# Minibinder variants against a Bacillus glycosyl transferase family 28 protein

The target is a glycosyl transferase family 28 C-terminal domain-containing protein from Bacillus.

Target sequence: MIFVTVGTQRFPFDRLIRTLDELVCKKSITESIFAQIGYSNYEPAYFKAKKLLTPEEFLEYMDCASVVITHGGTSSIIHALKRRKKVLVVPRRKKYKEHIDDHQVEIAQMFYESGMIEVVDDILYLEDVVEKVKQTEYKVYVENESRLINDLASYLKQI

Starting binder sequence: MMRKLTQIETFLAIDLAYAYQDRKFDELEKADPSVEPTEELYIELFEEGLKLVRERIKEVLSQ

Predicted complex (target, then binder):
């Protein structure tokens, strides 16, 4: 299963959701998808989606996934990496009105340069990178001993 | 025992401030549906969120 999560920002991420729907439609992606789509306006026709998840649902889908496709949210990336998932990040961009700035590009670049994730910025490459991520071995995330990282990641769900 | 934050810790703190901004705007909009999502309001809420996250960091690092 592929778990897709786009965070809870009040901006649509239709660029990602629509592209995934098209790829499933033409059978370029054959795995089942469940997507948390946030405030996206596009409703996928070829996979199940939910606007928001409870913390328990989020962790359950993280546990079930073989591949996680996520926005450039640090908490989502860390949760997936701690579970040894294959991670593909599509950062939200200001130019597409997906966020108020481009800070997620910096987050994605950091994890990419460390060898832990794949990144797609130009959505035309999503198909190729989804296939690459399933077949590539990535560096293991080992900074899970930080008490502060674990606390802040959990704190987000409570506020 | 205050220490310098790592890059990951800094990015996570920023993500939390954005999460606070969105949730707080939802609360304001529920209380007053005429509230508008201006850049000035978003900046104010983000900075408020940063302050809250810094206080949480101090609590955790002092434990």

All structures described here, and all gains, losses and ties in binding, are computed rather than measured.

## Aspartate 15 to glutamine

Relative to the starting design, mutating aspartate 15 to glutamine weakens the predicted interaction. Asp15, in the binder's first helix, hydrogen-bonds to both the backbone and side chain of target Thr74. The candidate cannot be placed reliably on the target, suggesting that a longer, neutral amide is a poor substitute for the short carboxylate. The starting design remains the current lead.

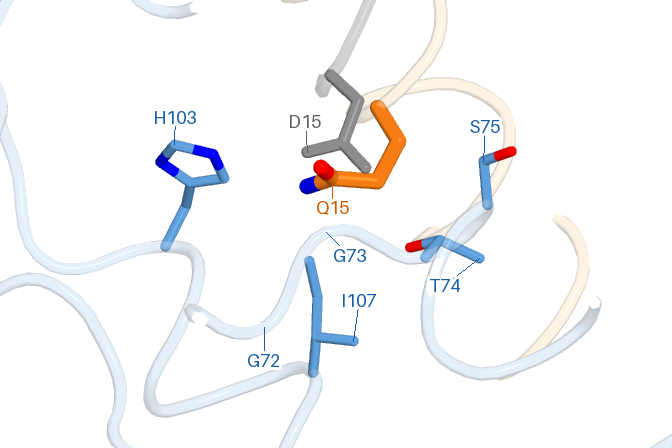
Aspartate 15 to glutamine, with the old side chain gray, the new one orange and target residues, including Thr74, Ser75 and His103, blue. Dashes in these pictures mark polar contacts in a single prediction; only those that persist from model to model count as bonds in the text.

## Tyrosine 18 to serine

On this prediction, tyrosine 18 to serine would make binding weaker. This first-helix tyrosine lies against target His99, Ile100 and His103 and hydrogen-bonds to Asp101. Serine keeps a hydroxyl but probably lacks the reach and surface of the ring, and no dependable binding arrangement emerges.

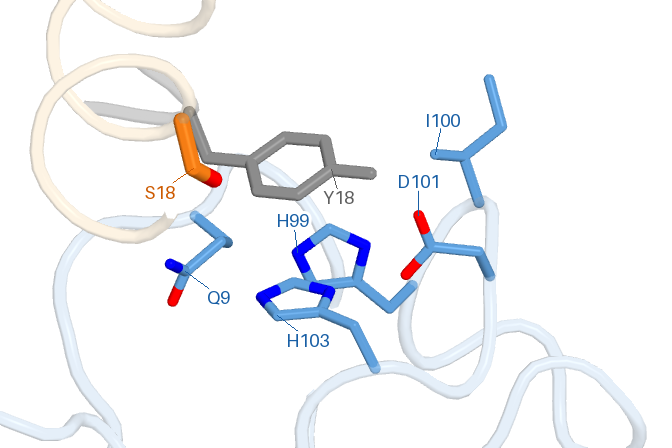
Tyrosine 18 to serine, beside target His99, Ile100, Asp101 and His103.

## Glutamate 29 to glutamine

Glutamate 29 to glutamine seems to leave predicted affinity intact. Removing this first-helix charge eliminates a salt bridge to target Arg10, which also loses contact with binder Phe25. Binder Asp26 pairs with the same arginine in the current lead, which may make Glu29 dispensable. The mutation is not kept.

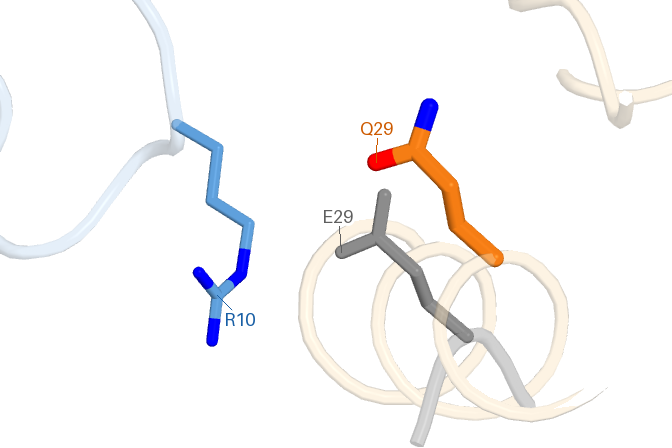
Glutamate 29 to glutamine, with target Arg10.

## Valine 60 to glutamine

Relative to the current lead, valine 60 to glutamine makes the modelled interaction neither stronger nor weaker. Near the end of the binder's second helix, either side chain rests against target Leu148 and Asp151. This partly greasy, partly charged surface apparently accepts both, and valine stays.

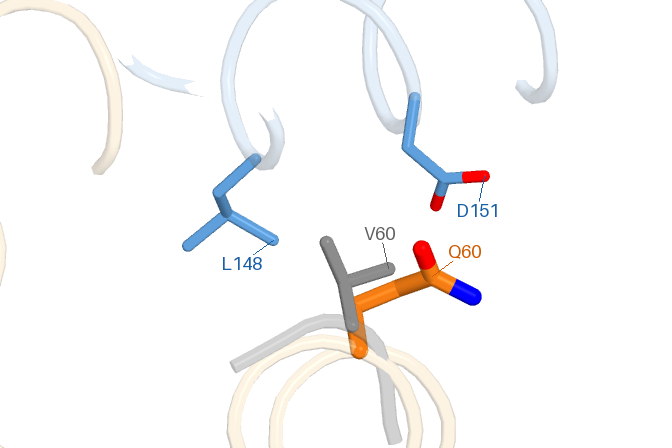
Valine 60 to glutamine, next to target Leu148 and Asp151.

## Leucine 16 to arginine

Leucine 16 to arginine is predicted to make binding stronger. From the first helix, Leu16 meets target Leu152, Tyr155, Leu156 and Ile159. Arginine retains Leu152 and hydrogen-bonds to the backbone of target Lys157, which may offset the lost hydrophobic contact. Binder Val60 also gains target Arg147, while binder Arg56 and Ile57 part from target Tyr155 and Leu152, respectively. This candidate becomes the current lead.

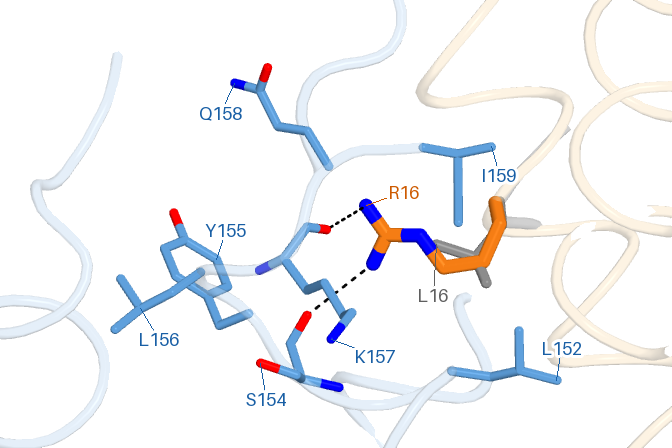
Leucine 16 to arginine, among target Leu152, Tyr155, Leu156, Lys157 and Ile159.

## Aspartate 26 to glutamate

Aspartate 26 to glutamate appears to leave computed affinity about the same. Either acid forms a salt bridge from the first helix to target Arg10, whose flexibility probably absorbs the difference in length. Binder Ile8 loses target Met110 and binder Phe25 loses Arg10, at no evident cost. Aspartate is retained.

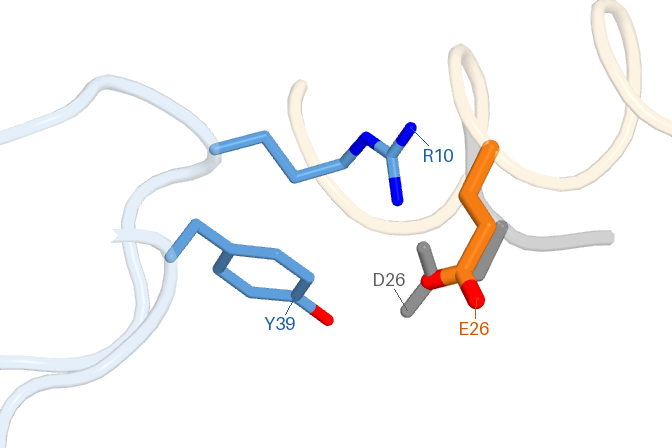
Aspartate 26 to glutamate, with target Arg10 and Tyr39.

## Arginine 16 to proline

Compared with the current lead, arginine 16 to proline weakens the predicted interaction. The contact with target Leu152 and the bond to the Lys157 backbone give way to a glancing touch on Leu156. Binder Glu9 also loses its hydrogen bond to target Ser146 as nearby contacts rearrange. Proline lacks a backbone amide hydrogen and likely distorts the first helix.

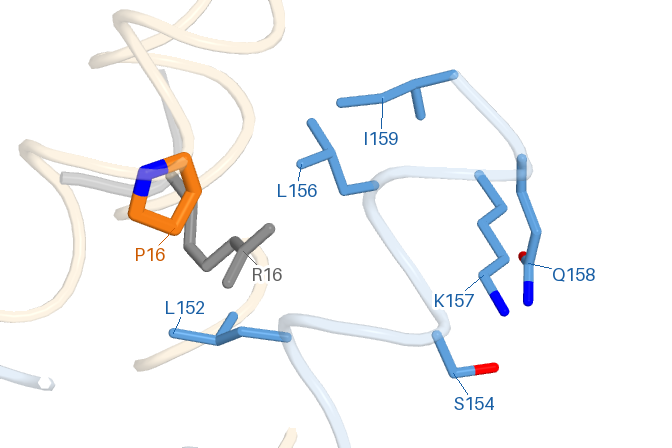
Arginine 16 to proline, near target Leu152, Leu156 and Lys157.

## Leucine 12 to glutamine and aspartate 22 to methionine

As modelled, leucine 12 to glutamine with aspartate 22 to methionine would make binding stronger. Both lie in the first helix. Gln12 keeps target Ile78 and Ile149 from the broader patch that leucine covers. Met22 lies along target Thr8 and Gln9, whereas aspartate touches Gln9 and Arg10 and bonds to the Arg10 backbone.

Methionine may fit this loop better, but the contacts do not clearly explain the gain, and neither mutation can be credited alone. Both enter the current lead.

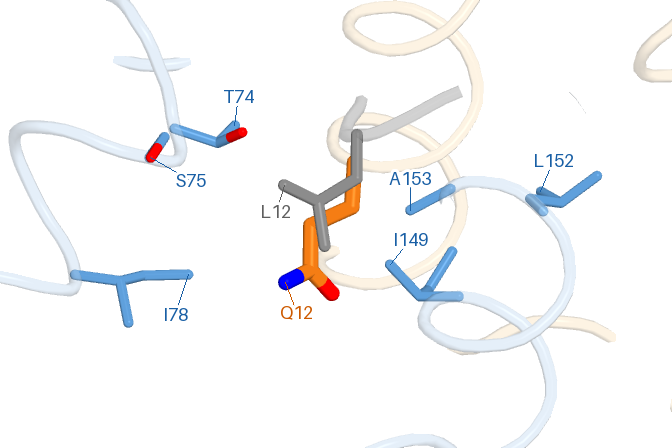
Leucine 12 to glutamine, with target Thr74, Ile78, Ile149 and Leu152.

## Arginine 16 to leucine

Arginine 16 to leucine seems to enhance predicted affinity. In the current lead, Arg16 touches only target Ala153 and no longer bonds to Lys157. Leucine covers both Leu152 and Ala153, and binder Leu61 reaches target Leu148. The preference at position 16 thus appears to depend on its neighbors: without its hydrogen bond, arginine offers little to a nonpolar surface. Leu16 is carried forward alongside Gln12 and Met22.

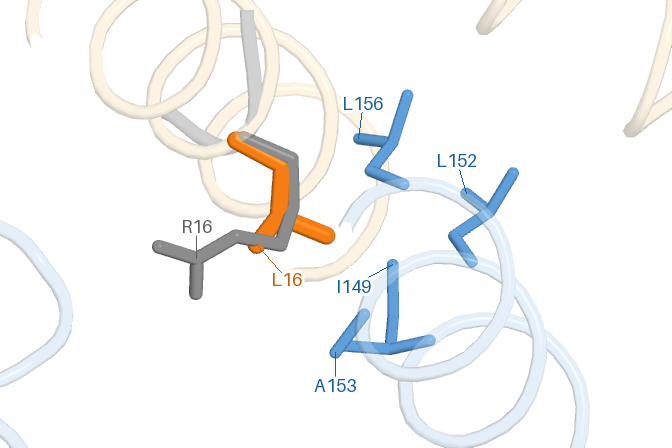
Arginine 16 to leucine, beside target Leu152, Ala153 and Leu156.

## Glutamine 12 to serine and aspartate 15 to leucine

Relative to the current lead, glutamine 12 to serine with aspartate 15 to leucine makes the computed interaction much weaker. Gln12 contacts target Thr74, Ile78 and Ile149, and Asp15 hydrogen-bonds to Thr74 and His103. The candidate has no trustworthy bound position. Leucine cannot supply those side-chain bonds, consistent with the earlier sensitivity at position 15, although the shorter serine may also contribute.

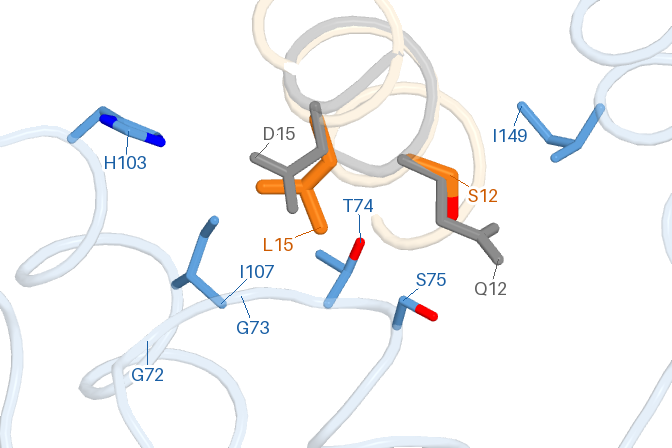
Aspartate 15 to leucine and glutamine 12 to serine, overlaid on the earlier design's pose, with target Thr74, His103 and Ile149.

## Tyrosine 18 to threonine and arginine 56 to asparagine

On this prediction, tyrosine 18 to threonine with arginine 56 to asparagine would make binding far weaker. The pair removes the ring that lies against target His99, Ile100 and His103, along with a second-helix arginine that pairs with target Asp151 and touches Leu152 and Tyr155. The resulting complex is too uncertain to interpret, but both replacements are plausibly too short for their sites.

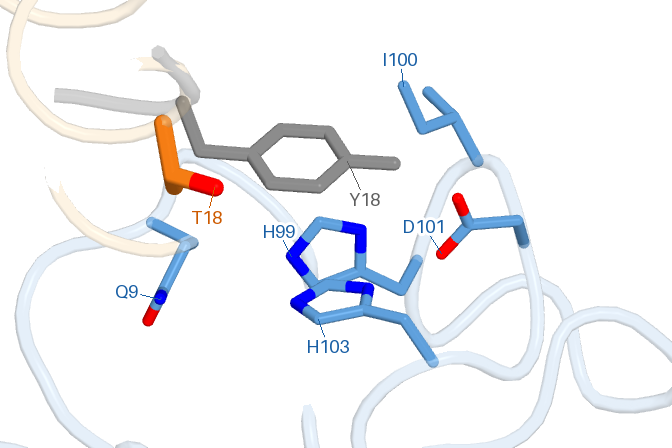
Tyrosine 18 to threonine, near target His99, Ile100, Asp101 and His103.

## Isoleucine 14 to asparagine and tyrosine 18 to lysine

Isoleucine 14 to asparagine with tyrosine 18 to lysine seems to diminish modelled affinity. In the first helix, Asn14 hydrogen-bonds to target His103, which isoleucine only grazes. Lys18 keeps target His99 and forms a salt bridge with Asp101, but loses Ile100 and His103. The new polar contacts may not repay the loss of the ring, though the two effects are not separated.

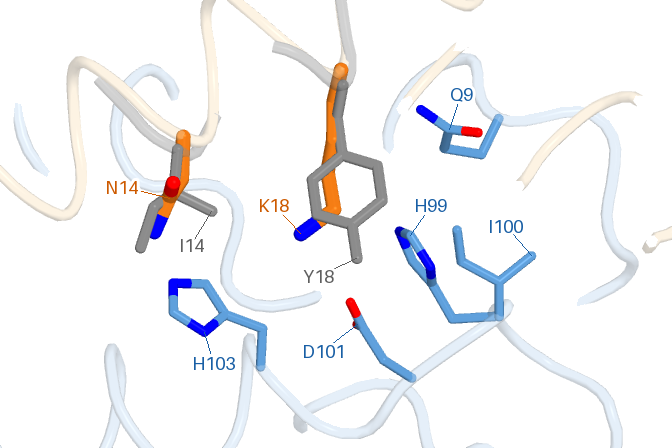
Tyrosine 18 to lysine and isoleucine 14 to asparagine, with target His99, Asp101 and His103.

## Arginine 3 to phenylalanine

Against the current lead, arginine 3 to phenylalanine weakens the predicted interaction. Arg3, in the binder's opening loop, only brushes target Ser146 and Leu148, and phenylalanine finds no lasting partner. Binder Tyr20 gains target Ile159, while binder Leu61 loses target Leu148. These small changes leave the decline largely unexplained.

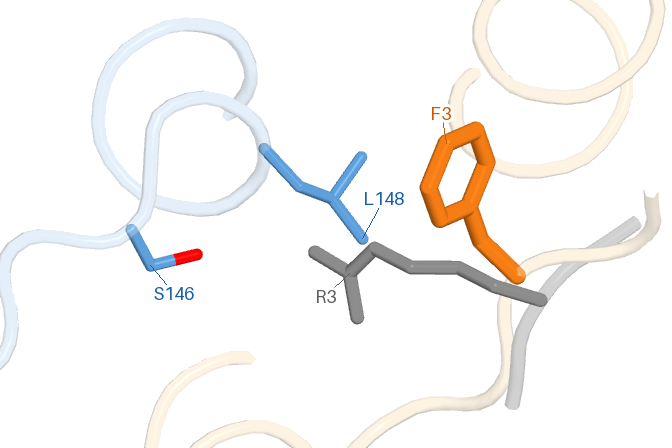
Arginine 3 to phenylalanine, with target Ser146 and Leu148.

## Glutamate 9 to threonine

Glutamate 9 to threonine is expected to make binding much weaker. Early in the first helix, Glu9 hydrogen-bonds to target Ser146 and leans on Ile149. Threonine keeps Ile149 but bonds to target Glu145 instead, and binder Val53 and Leu61 lose target Leu152 and Leu148, respectively. The shorter, branched side chain may alter how both binder helices sit.

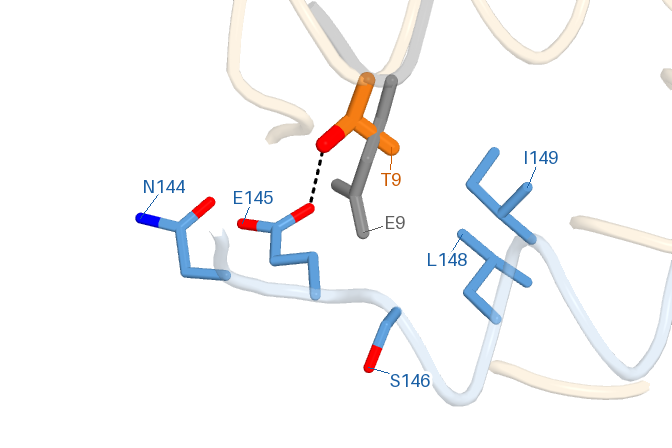
Glutamate 9 to threonine, beside target Glu145, Ser146 and Ile149.

## Isoleucine 8 to glutamate and glutamine 12 to leucine

Isoleucine 8 to glutamate with glutamine 12 to leucine appears to diminish predicted affinity sharply. In the current lead's first helix, Ile8 rests on target Met110 and Gln12 on target Thr74, Ile78 and Ile149. No reliable complex is obtained for the candidate. Since earlier designs accommodate Leu12, a charge beside nonpolar Met110 is the likelier cause, but it is not tested alone.

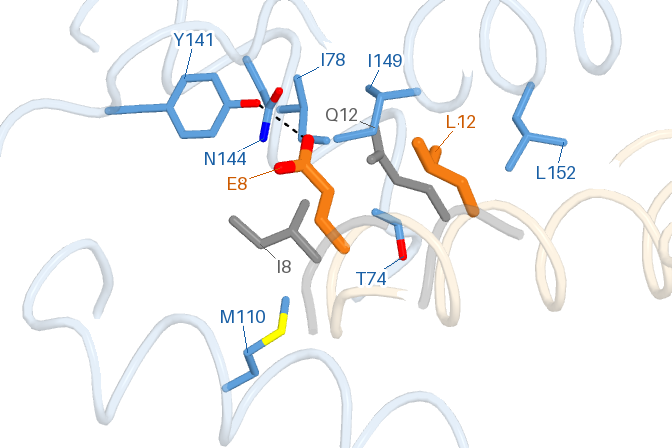
Glutamine 12 to leucine and isoleucine 8 to glutamate, with target Thr74, Ile78, Met110 and Ile149.

## Alanine 13 to leucine

Relative to the current lead, alanine 13 to leucine makes the modelled interaction far weaker. Ala13, in the first helix, scarcely reaches target Ile149 and Leu152. Leucine engages both, but binder Leu5, Ile57 and Leu61 all lose target Leu148. The added bulk probably wedges this target helix away from its other partners.

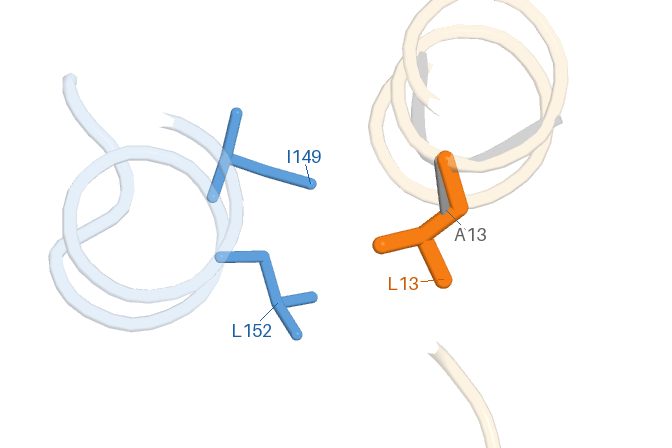
Alanine 13 to leucine, next to target Ile149 and Leu152.

## Glutamine 7 to tryptophan and glutamate 9 to leucine

As computed, glutamine 7 to tryptophan with glutamate 9 to leucine would make binding much weaker. In the first helix, Trp7 keeps target Met110 and adds Phe111, while Leu9 keeps target Ile149 but loses the Ser146 hydrogen bond. Among other shifts, binder Ile8 leaves Met110 and binder Asp15 loses its bond to the target Thr74 backbone. The lost polar contacts may outweigh the added hydrophobic ones, with either mutation potentially responsible.

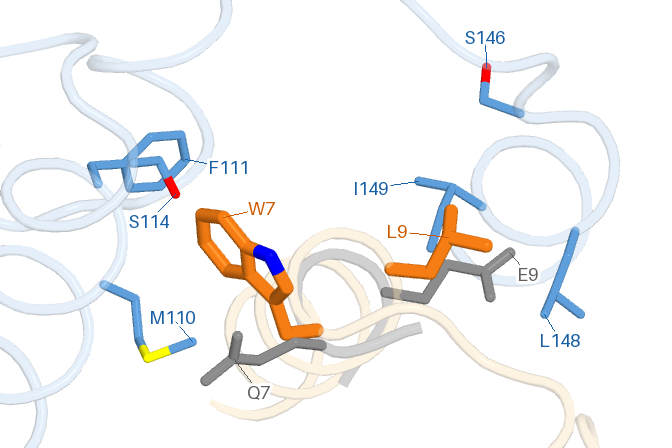
Glutamate 9 to leucine and glutamine 7 to tryptophan, with target Met110, Phe111, Ser146 and Ile149.

## Phenylalanine 11 to tryptophan and phenylalanine 25 to glutamine

Phenylalanine 11 to tryptophan with phenylalanine 25 to glutamine seems to enhance predicted affinity. Both sit in the binder's first helix. Trp11 preserves contact with target Glu106, Ile107 and Met110 and extends to His103, while Gln25 only skims target Arg10, where phenylalanine rests more fully. Among other changes, binder Ile8 gains target Phe111, and the backbone of binder Tyr18 bonds to target Gln9. The larger ring plausibly covers the target helix better, but its effect is not isolated. Both mutations are kept.

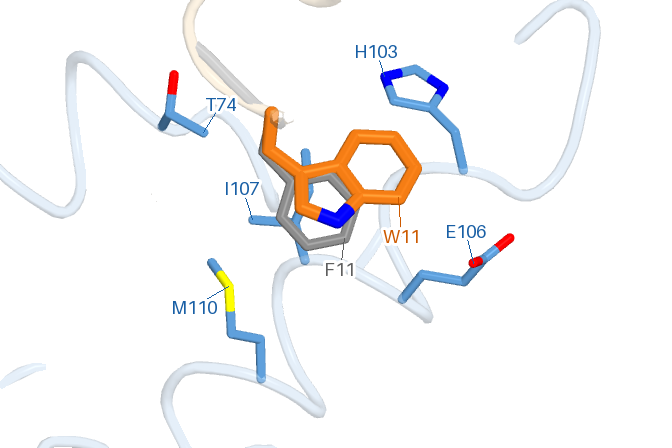
Phenylalanine 11 to tryptophan, with target His103, Glu106, Ile107 and Met110.

## The final design and what the target favors

This last candidate is the best overall, with predicted binding far stronger than that of the start. It differs by Trp11, Gln12, Met22 and Gln25.

Final binder sequence: MMRKLTQIETWQAIDLAYAYQMRKQDELEKADPSVEPTEELYIELFEEGLKLVRERIKEVLSQ

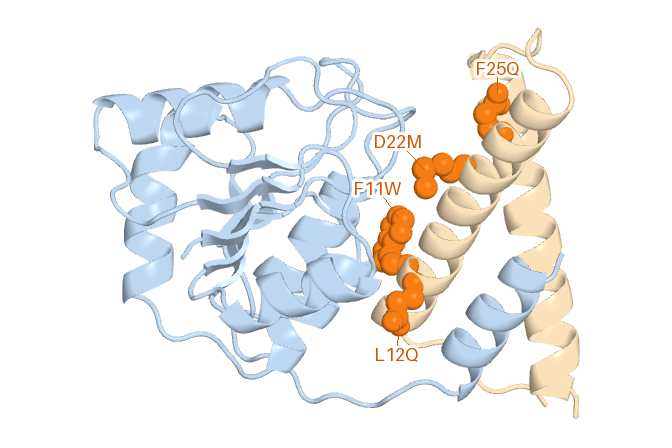
The whole final complex, with the target pale blue, the binder pale orange and side chains that differ from the start as orange spheres.

The predictions favor a first helix that combines specific polar contacts with aromatic coverage. Binder Asp15 supplies a short carboxylate for target Thr74, binder Glu9 reaches target Ser146, and binder Tyr18 offers a ring and hydroxyl to the target stretch from His99 to His103. Every candidate replacing any of these fares worse. Binder Ile8 and Trp11 provide nonpolar surface around target Met110, although the support for Trp11 is shared with Gln25, as that for Gln12 is with Met22.

Along the target helix bearing Leu148 and Leu152, the favored binder has a small residue at 13, leucine at 16 once Gln12 and Met22 are present, hydrophobic Leu5, Ile57 and Leu61, and Arg56 opposite target Asp151. Binder positions 26, 29 and 60 tolerate the substitutions tried. The predictions argue against proline at 16, bulk at 13, phenylalanine at 3 and probably a negative charge at 8, and against adding local contact at the expense of the surrounding interface.